Tuning an antibody Fv against a Pseudoalteromonas DUF6916 protein

The starting design was an antibody Fv seated across several strands and adjoining loops of a DUF6916 domain-containing protein from Pseudoalteromonas. All structures and binding outcomes here were computed, with nothing measured at the bench.

Target: MEKFTFENVERTQGSIVKVAGQDGEVELRVSSVDRTKLNGEQWDAFRVLLKGSADEPLEQGIYRLTHDAFSDTELFLSPNSETEYEIYITTQK

Starting design: VH: QVQLVQSGAEVKKPGASVKVSCKASGYTFIDSVINWMRQAPGQGLEWMGWIYPKELAIKYADKFQGRVTFTLDTSISTAYMELSRLRSDDTAVYYCARSNPQGNWLDYWGQGTLVTVSS VL: DVVMTQSPLSLPVTLGQPASISCRSSQSLLGRSGDSYLHWYLQKPGQSPQLLIYKASNRFSGVPDRFSGSGSGTDFTLKISRVEAEDVGVYYCMQTRFSPYTFGQGTKLEIK

The predicted pose of the binder on its target:
Amino acid sequence: MEKFTFENVERTQGSIVKVAGQDGEVELRVSSVDRTKLNGEQWDAFRVLLKGSADEPLEQGIYRLTHDAFSDTELFLSPNSETEYEIYITTQK
Amino acid sequence: QVQLVQSGAEVKKPGASVKVSCKASGYTFIDSVINWMRQAPGQGLEWMGWIYPKELAIKYADKFQGRVTFTLDTSISTAYMELSRLRSDDTAVYYCARSNPQGNWLDYWGQGTLVTVSS
Amino acid sequence: DVVMTQSPLSLPVTLGQPASISCRSSQSLLGRSGDSYLHWYLQKPGQSPQLLIYKASNRFSGVPDRFSGSGSGTDFTLKISRVEAEDVGVYYCMQTRFSPYTFGQGTKLEIK
Repeated sequence: MEKFTFENVERTQGSIVKVAGQDGEVELRVSSVDRTKLNGEQWDAFRVLLKGSADEPLEQGIYRLTHDAFSDTELFLSPNSETEYEIYITTQK
Repeated sequence: QVQLVQSGAEVKKPGASVKVSCKASGYTFIDSVINWMRQAPGQGLEWMGWIYPKELAIKYADKFQGRVTFTLDTSISTAYMELSRLRSDDTAVYYCARSNPQGNWLDYWGQGTLVTVSS
Repeated sequence: DVVMTQSPLSLPVTLGQPASISCRSSQSLLGRSGDSYLHWYLQKPGQSPQLLIYKASNRFSGVPDRFSGSGSGTDFTLKISRVEAEDVGVYYCMQTRFSPYTFGQGTKLEIK
């Protein structure tokens, strides 16, 4: 089982993830995967930047993400605009 | 009844750090987002960021990135906000407030914690 | 960032008269669900803010029915049908459609 880790998610850059909520499924492109300033000796921390179509803007919420690189995962999606979203992950080492 | 109880007022010198606690009760702590806001004397409200305990997901407002840290102690249903390298313009009342991850309106607020930064 | 603009910033009102506060956003706050992610808060003197209206028009539990919210997209209004002395304070609109979450400047309601 592949966890939603920086290493597994970083290799998805440029590819499509499926994002499923109550109103159906939307495709978003993984634009970047970056370590955050919290990342260090105590924390494994990163941010996933996702891009989508202005025709299907998503609201903030918990969505199921699907991609071959990781097991289906429910994550908190935070929209910056109608086309740009962020997911923040912080795991204590 | 949902309740958020914050730690007491603090007086700090410039360059110091402050850590404000927010103890939650009356709901399942990991199911809600905790937001942090501040309000300088006589000024409006400013959002500082949120933490979602279920995923330990954290968003800091860009203005505070690098100076603020949100942490949790889930065993006592408590959220913490630490602000470092304090300046006099960090003098404000700091609030925690609860929201759900859908829609994220702030339904219950802590009572506020006055942090005074003076030389 | 979504800029939230309130008007008026100062609102003197005679007791028992209606009051109206406007909030405009620089971007649409409308989601796929048809909801607008605009919320109204009252901060009474010396108190923390309290939720009045969420998602433009939904009155929060315990809020008197003299408070109502309307609007969609970018233009929103909070109305008080008959102002009471306990309504004194600063009213804020807040958007949670897009990060970072932002507040309006506040509208100070006073009894004249």

Binder residues carry H: or L: for the heavy or light chain, and target residues have no prefix. Numbering runs sequentially along each chain, without an antibody scheme.

The heavy chain covered a hydrophobic patch, with H:Trp50, H:Tyr52 and H:Pro101 gathered around Phe76 and the latter two also reaching Ile62. Nearby, H:Lys59 paired with Glu86. On the light side, CDR-L1 met the loop around Glu59, while CDR-L3 lay along Pro79 through Glu82. Both chains hydrogen-bonded to Gln60. Each round changed the working design, meaning the best one so far.

Round 1 tried H:E55Q in CDR-H2, where the glutamate hydrogen-bonded to the backbone of Phe76. The variant's affinity was estimated to be higher than the starting design's, and it became the working design. H:Gln55 rested against Leu75 and Ile89 and made a backbone-to-backbone hydrogen bond with Thr90. A neutral amide is cheaper to bury than a carboxylate, which probably suited these hydrophobic neighbors.

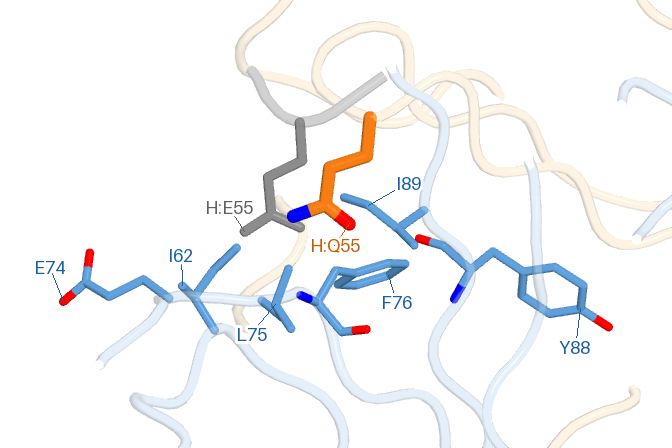
H:E55Q, with the old side chain in gray, the new in orange, and target residues including Leu75, Phe76 and Ile89 in blue. Only one of the repeated predictions is pictured each time, with dashes for its possible hydrogen bonds; only those that persist from model to model count as bonds in the text.

Round 2 brought H:K59P, replacing the CDR-H2 lysine that formed a salt bridge with Glu86. It was predicted to hurt binding and was dropped. The proline leaned on Tyr88, but the salt bridge was gone, as were contacts from H:Leu56 to Leu38 and H:Gln102 to Gly61. Losing the charge pair was the simplest explanation, though proline may also have strained the backbone.

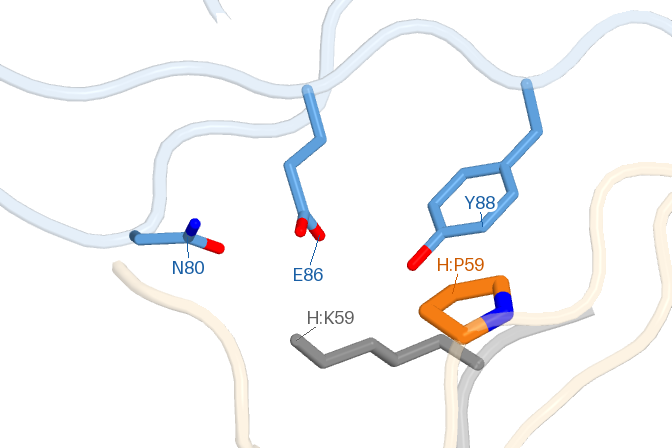
H:K59P beside target Asn80, Glu86 and Tyr88.

In round 3, H:K59N exchanged that same partner of Glu86 for a short, neutral amide. With it in place, the target was engaged less well in the model, so the lysine stayed. Asparagine also touched Tyr88 without pairing with Glu86. Since it lacks proline's backbone restrictions, this pointed toward lysine's charge and reach as the missing ingredients.

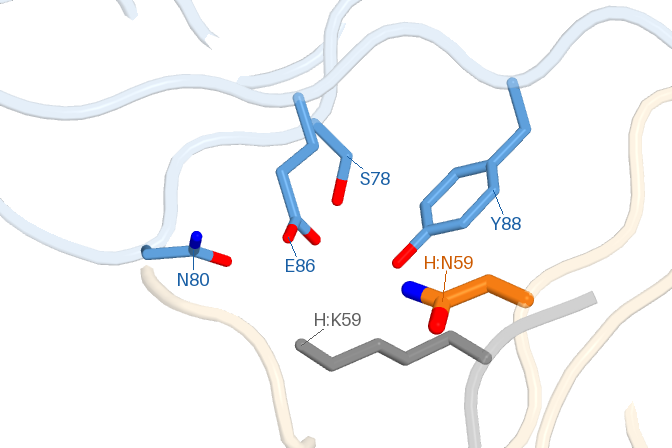
H:K59N with target Ser78, Asn80, Glu86 and Tyr88.

Round 4 tested H:Q55M at the glutamine that contacted Leu75, Ile89 and the Thr90 backbone. Predicted affinity turned out about unchanged, and glutamine was retained. Methionine settled against Ile62, Leu75 and Phe76, without the Thr90 bond. Two neutral residues did similarly through different contacts, suggesting that shedding the original charge mattered more than any particular hydrogen bond.

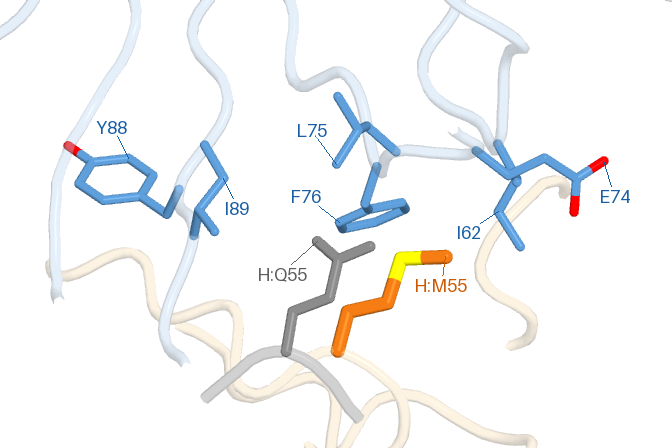
H:Q55M among target Ile62, Leu75, Phe76 and Ile89.

Round 5 moved to CDR-L3 with L:F98L, where the phenylalanine lay across Pro79, Asn80, Ser81 and Glu82. This variant's affinity was estimated to be far below the working design's, and it was discarded. Leucine reached only Pro79 and Ser81, and the backbone hydrogen bonds from H:Leu56 to Thr90 and H:Pro101 to Gln60 disappeared, although some new contacts formed. The broad, flat ring likely helped seat the whole Fv in a way the smaller, branched side chain could not.

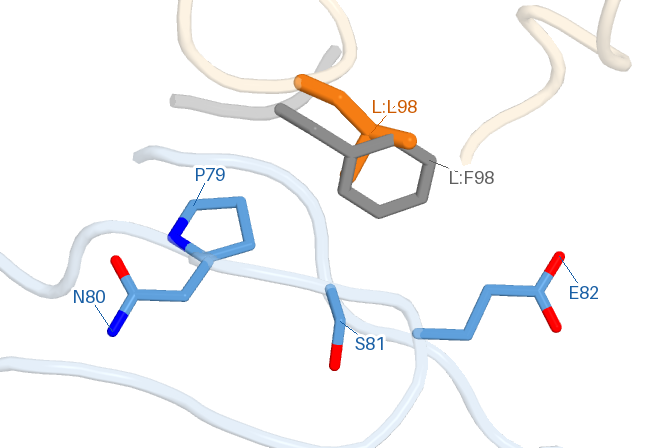
L:F98L alongside target Pro79 through Glu82.

Consider round 6, in which H:K59S put a small hydroxyl side chain in place of the lysine bridging to Glu86. It weakened predicted binding and was set aside. Serine found no lasting contact with the target, and H:Gln55 lost its backbone bond to Thr90. As with proline and asparagine, the absent salt bridge was the likely cost.

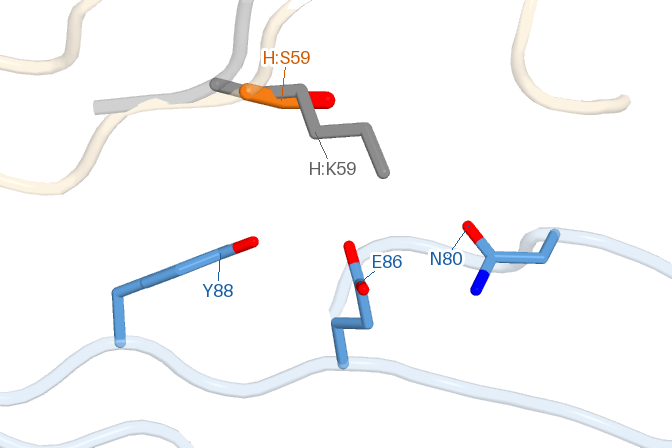
H:K59S near target Asn80, Glu86 and Tyr88.

Round 7 made L:R32Y in CDR-L1. The arginine touched Asp23 and hydrogen-bonded to its backbone, formed a salt bridge with Glu56, and bonded to Glu59 through its own backbone. With tyrosine there, the target was engaged about equally well in the model, so arginine remained. Tyrosine lay against Val26, Glu56, Pro57 and Leu58, hydrogen-bonded to Glu56, added a backbone bond with Pro57 and kept the one to Glu59. The new packing may simply have offset the lost charge pair.

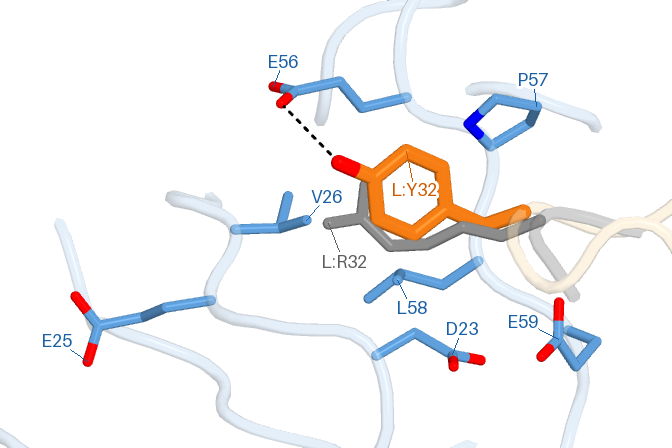
L:R32Y with target Asp23, Val26 and Glu56 through Glu59.

Round 8 reversed a charge in CDR-L3 with L:R97D. The arginine hydrogen-bonded to the Leu58 backbone and rested on Glu59. Computed affinity came out much lower, and the change was rejected. The variant could not be placed reliably on the target, so its contacts were unknown. Repulsion was a plausible cause, since this put a carboxylate near Glu59 on an already acidic surface.

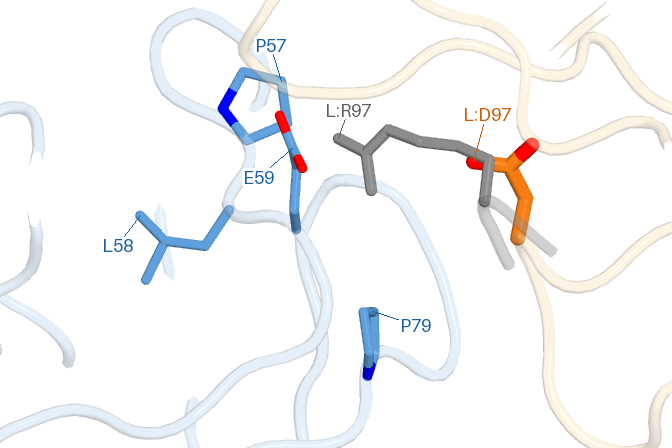
L:R97D with target Pro57, Leu58, Glu59 and Pro79.

In round 9, L:F98K replaced the ring spanning Pro79 through Glu82 with a flexible, positive side chain. The variant's affinity was estimated to be much lower than the working design's, so phenylalanine stayed. Lysine formed a salt bridge with Glu82 but gave up the ring's packing, and H:Gln55 and H:Leu56 lost their backbone bonds to Thr90. Together with the leucine result, this suggested that covering the stretch mattered more than complementing its charge.

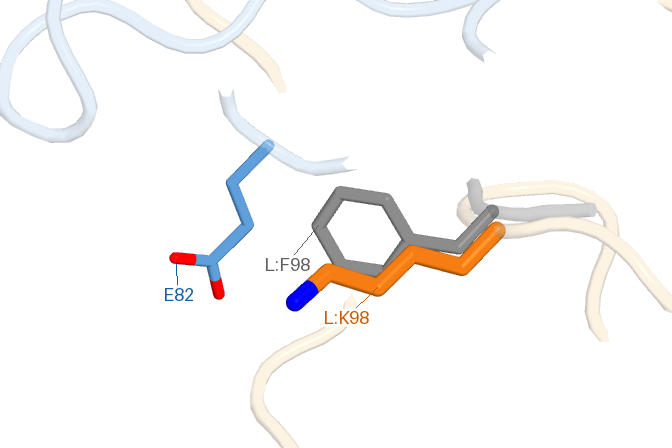
L:F98K and target Glu82, with the old binder laid onto the new pose.

Next came H:A57G in round 10, removing a CDR-H2 methyl group that sat against Tyr88. It was predicted to help binding and joined H:E55Q in the working design. Glycine only grazed Tyr88 and Ile89, but H:Trp50 now packed against Tyr88, H:Lys59 hydrogen-bonded to it, and H:Val33 reached Phe76. The extra room or backbone freedom probably let these neighbors close in, outweighing contacts lost at Leu38 and Asp23.

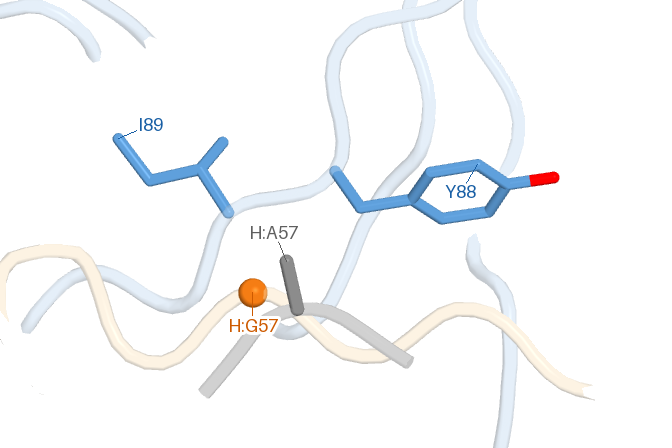
H:A57G next to target Tyr88 and Ile89.

Round 11 tried H:W50N at the CDR-H2 tryptophan that now touched both Phe76 and Tyr88. With asparagine in place, modelled engagement was far poorer, and the tryptophan was kept. Asparagine made no consistent target contact, and hydrogen bonds from H:Gln55 to Thr90, H:Lys59 to Tyr88 and H:Pro101 to Gln60 vanished. The large indole apparently supported the surrounding interface by filling space against the two target rings.

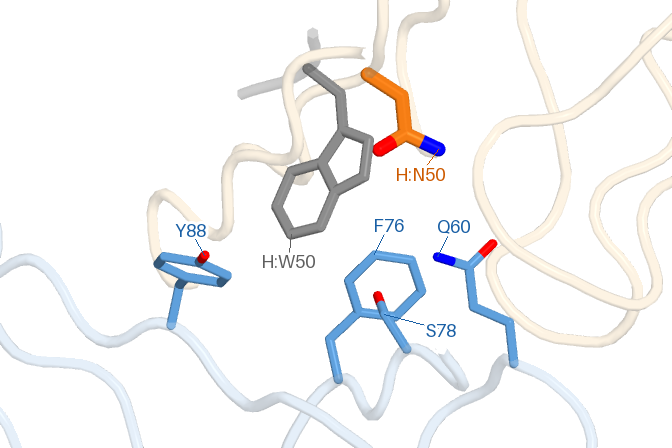
H:W50N with target Gln60, Phe76, Ser78 and Tyr88.

Round 12 added a methyl group in CDR-L1 with L:G31A, where glycine just brushed Glu59. Expected affinity was essentially unchanged, and the change was not carried forward. Alanine made fuller contact with Glu59, but a small nonpolar touch on a charged residue presumably offered little.

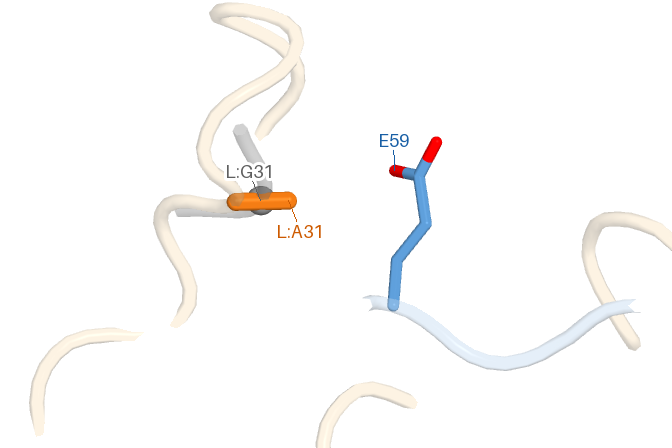
L:G31A beside target Glu59.

Round 13 tested H:N104G in CDR-H3, removing a side chain that lay against Gln60 and hydrogen-bonded to it. The variant's affinity was estimated to be higher than the working design's, and the change was adopted. Glycine hardly reached Gln60, L:Ser33 and L:Tyr37 lost hydrogen bonds to Glu59, and H:Val33 left Phe76. These losses did not explain the gain. Relief of crowding or loop strain was possible, but only a guess.

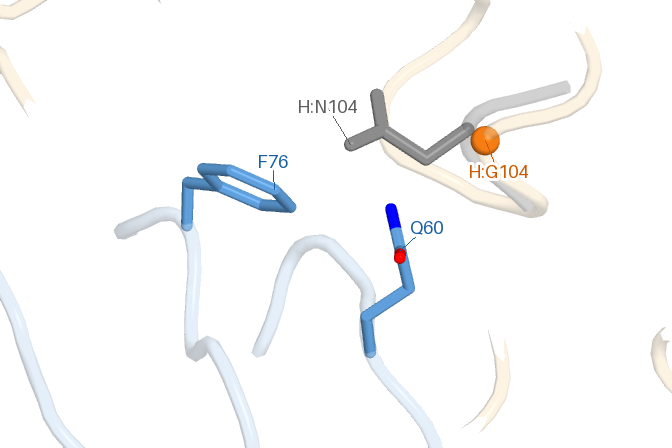
H:N104G with target Gln60 and Phe76.

Round 14 restored the original glutamate with H:Q55E. By then the glutamine packed against Leu75, Phe76 and Ile89, hydrogen-bonded to the backbones of Phe76 and Tyr88, and paired its own backbone with Thr90's. The reversal was predicted to hurt binding, so glutamine stayed. Glutamate kept much of this but lost the Tyr88 bond and the Ile89 contact. Its carboxylate cannot donate a hydrogen bond, but neither can methionine's side chain, which had been tolerated, so burying a charge remained the likelier problem.

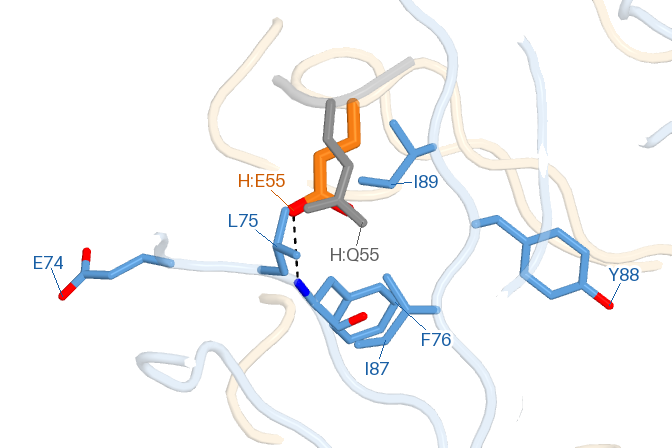
H:Q55E among target Leu75, Phe76, Tyr88 and Ile89.

In round 15, H:S32Y enlarged a CDR-H1 serine that had no stable contact with the target. With this change, the target was predicted to be held about as well as before, and serine was retained. Tyrosine found no regular partner either, probably because the position lay outside the interface.

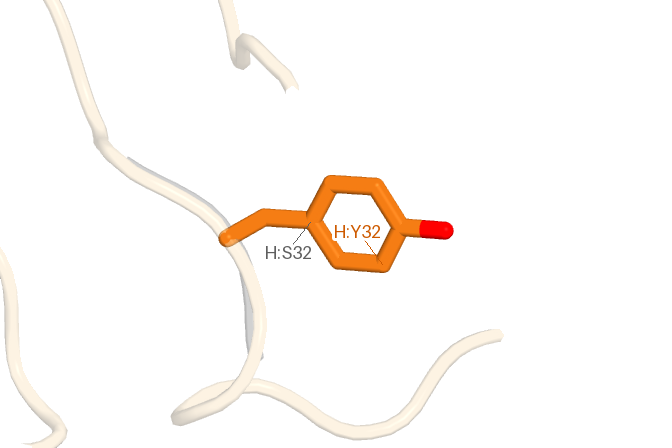
H:S32Y, with no target residue close enough to be drawn.

Round 16 made L:S99R at a CDR-L3 serine whose backbone hydrogen-bonded to that of Pro79. Predicted affinity turned out far lower, and the change was dropped. Arginine kept that bond and added hydrogen bonds to Ser78 and Asn80 plus a salt bridge with Glu86, while H:Gln55 lost touch with Ile89. The contacts did not account for so large a fall. Perhaps the bulky cation was costly to bury, or competed with H:Lys59 for Glu86.

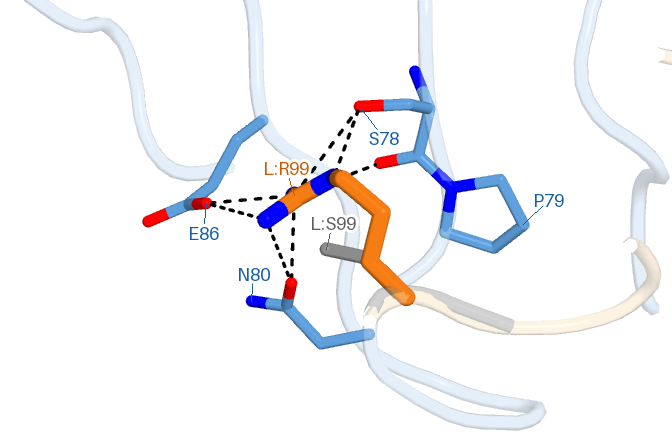
L:S99R with target Ser78, Pro79, Asn80 and Glu86.

Round 17 tried L:T96H, also in CDR-L3, where threonine only skimmed Gln60. This variant's affinity was estimated to be far lower than the working design's, so threonine remained. Histidine pressed against Gln60, while H:Pro101 lost both its backbone bond to that residue and its contact with Ile62, and H:Gln55 stopped packing against Phe76. The larger ring seemed to crowd Gln60 at the heavy chain's expense.

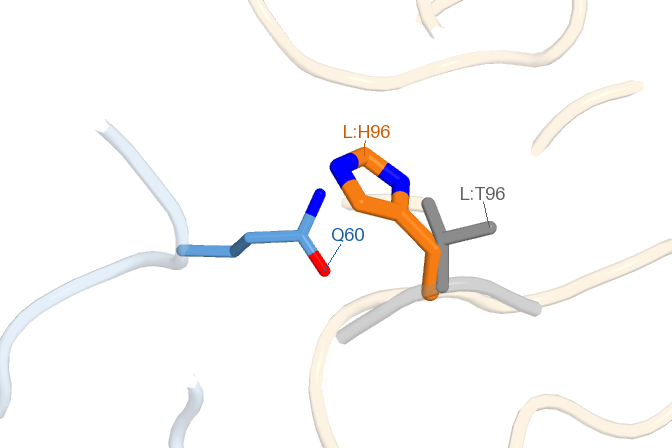
L:T96H beside target Gln60.

Round 18 brought L:R97Y, replacing the arginine that bonded to the Leu58 backbone and lay against Glu59. It reduced predicted binding and was not kept. Tyrosine made only glancing contact with Glu59 and Pro79, although L:Ser33 and L:Tyr37 regained their hydrogen bonds to Glu59. A loss with neutral tyrosine and a larger one with aspartate suggested that this spot preferred a long, positive hydrogen-bond donor.

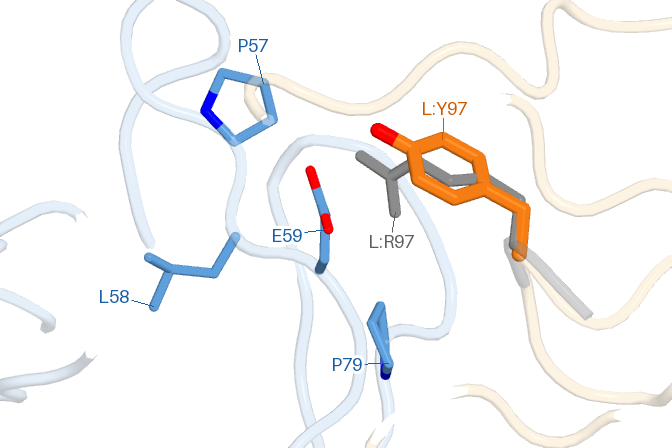
L:R97Y with target Pro57, Leu58, Glu59 and Pro79.

The best design overall carried H:E55Q, H:A57G and H:N104G. It was predicted to bind far better than the starting design, with a confidently modelled interface.

Final design: VH: QVQLVQSGAEVKKPGASVKVSCKASGYTFIDSVINWMRQAPGQGLEWMGWIYPKQLGIKYADKFQGRVTFTLDTSISTAYMELSRLRSDDTAVYYCARSNPQGGWLDYWGQGTLVTVSS VL: DVVMTQSPLSLPVTLGQPASISCRSSQSLLGRSGDSYLHWYLQKPGQSPQLLIYKASNRFSGVPDRFSGSGSGTDFTLKISRVEAEDVGVYYCMQTRFSPYTFGQGTKLEIK

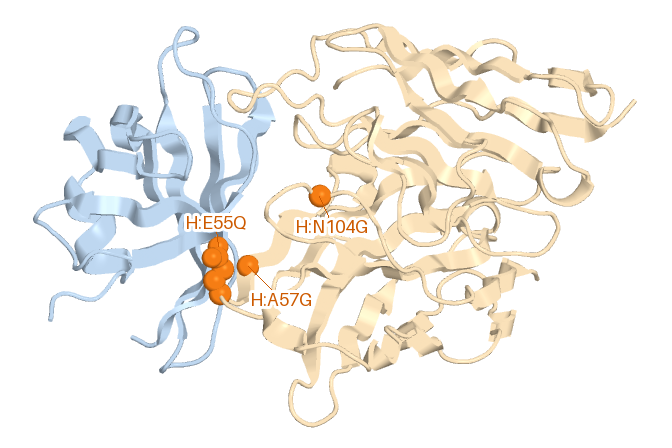
The whole final complex, with the target in pale blue, the binder in pale orange and the side chains that differ from the start as orange spheres.

Taken together, the predictions favored large aromatics at two anchors, H:Trp50 against Phe76 and Tyr88, and L:Phe98 across Pro79 through Glu82. They also favored long, positive side chains at H:Lys59, facing Glu86, and L:Arg97, facing Leu58 and Glu59. H:Tyr52 and H:Pro101 on the hydrophobic patch and L:Tyr101 at Gln60 made the same contacts in the starting and final designs, but were never varied.

The predicted gains came from removing charge or bulk. That meant a neutral side chain at H:55 beside Leu75 and Phe76, where glutamine and methionine did similarly, and glycine at H:57 and H:104. The changes tried at H:32, L:31 and L:32 made little difference. The predictions argued against acids at H:55 or L:97, against giving up either aromatic anchor or either positive charge, and against bulky replacements for L:Thr96 and L:Ser99, even when the larger residue made new contacts of its own.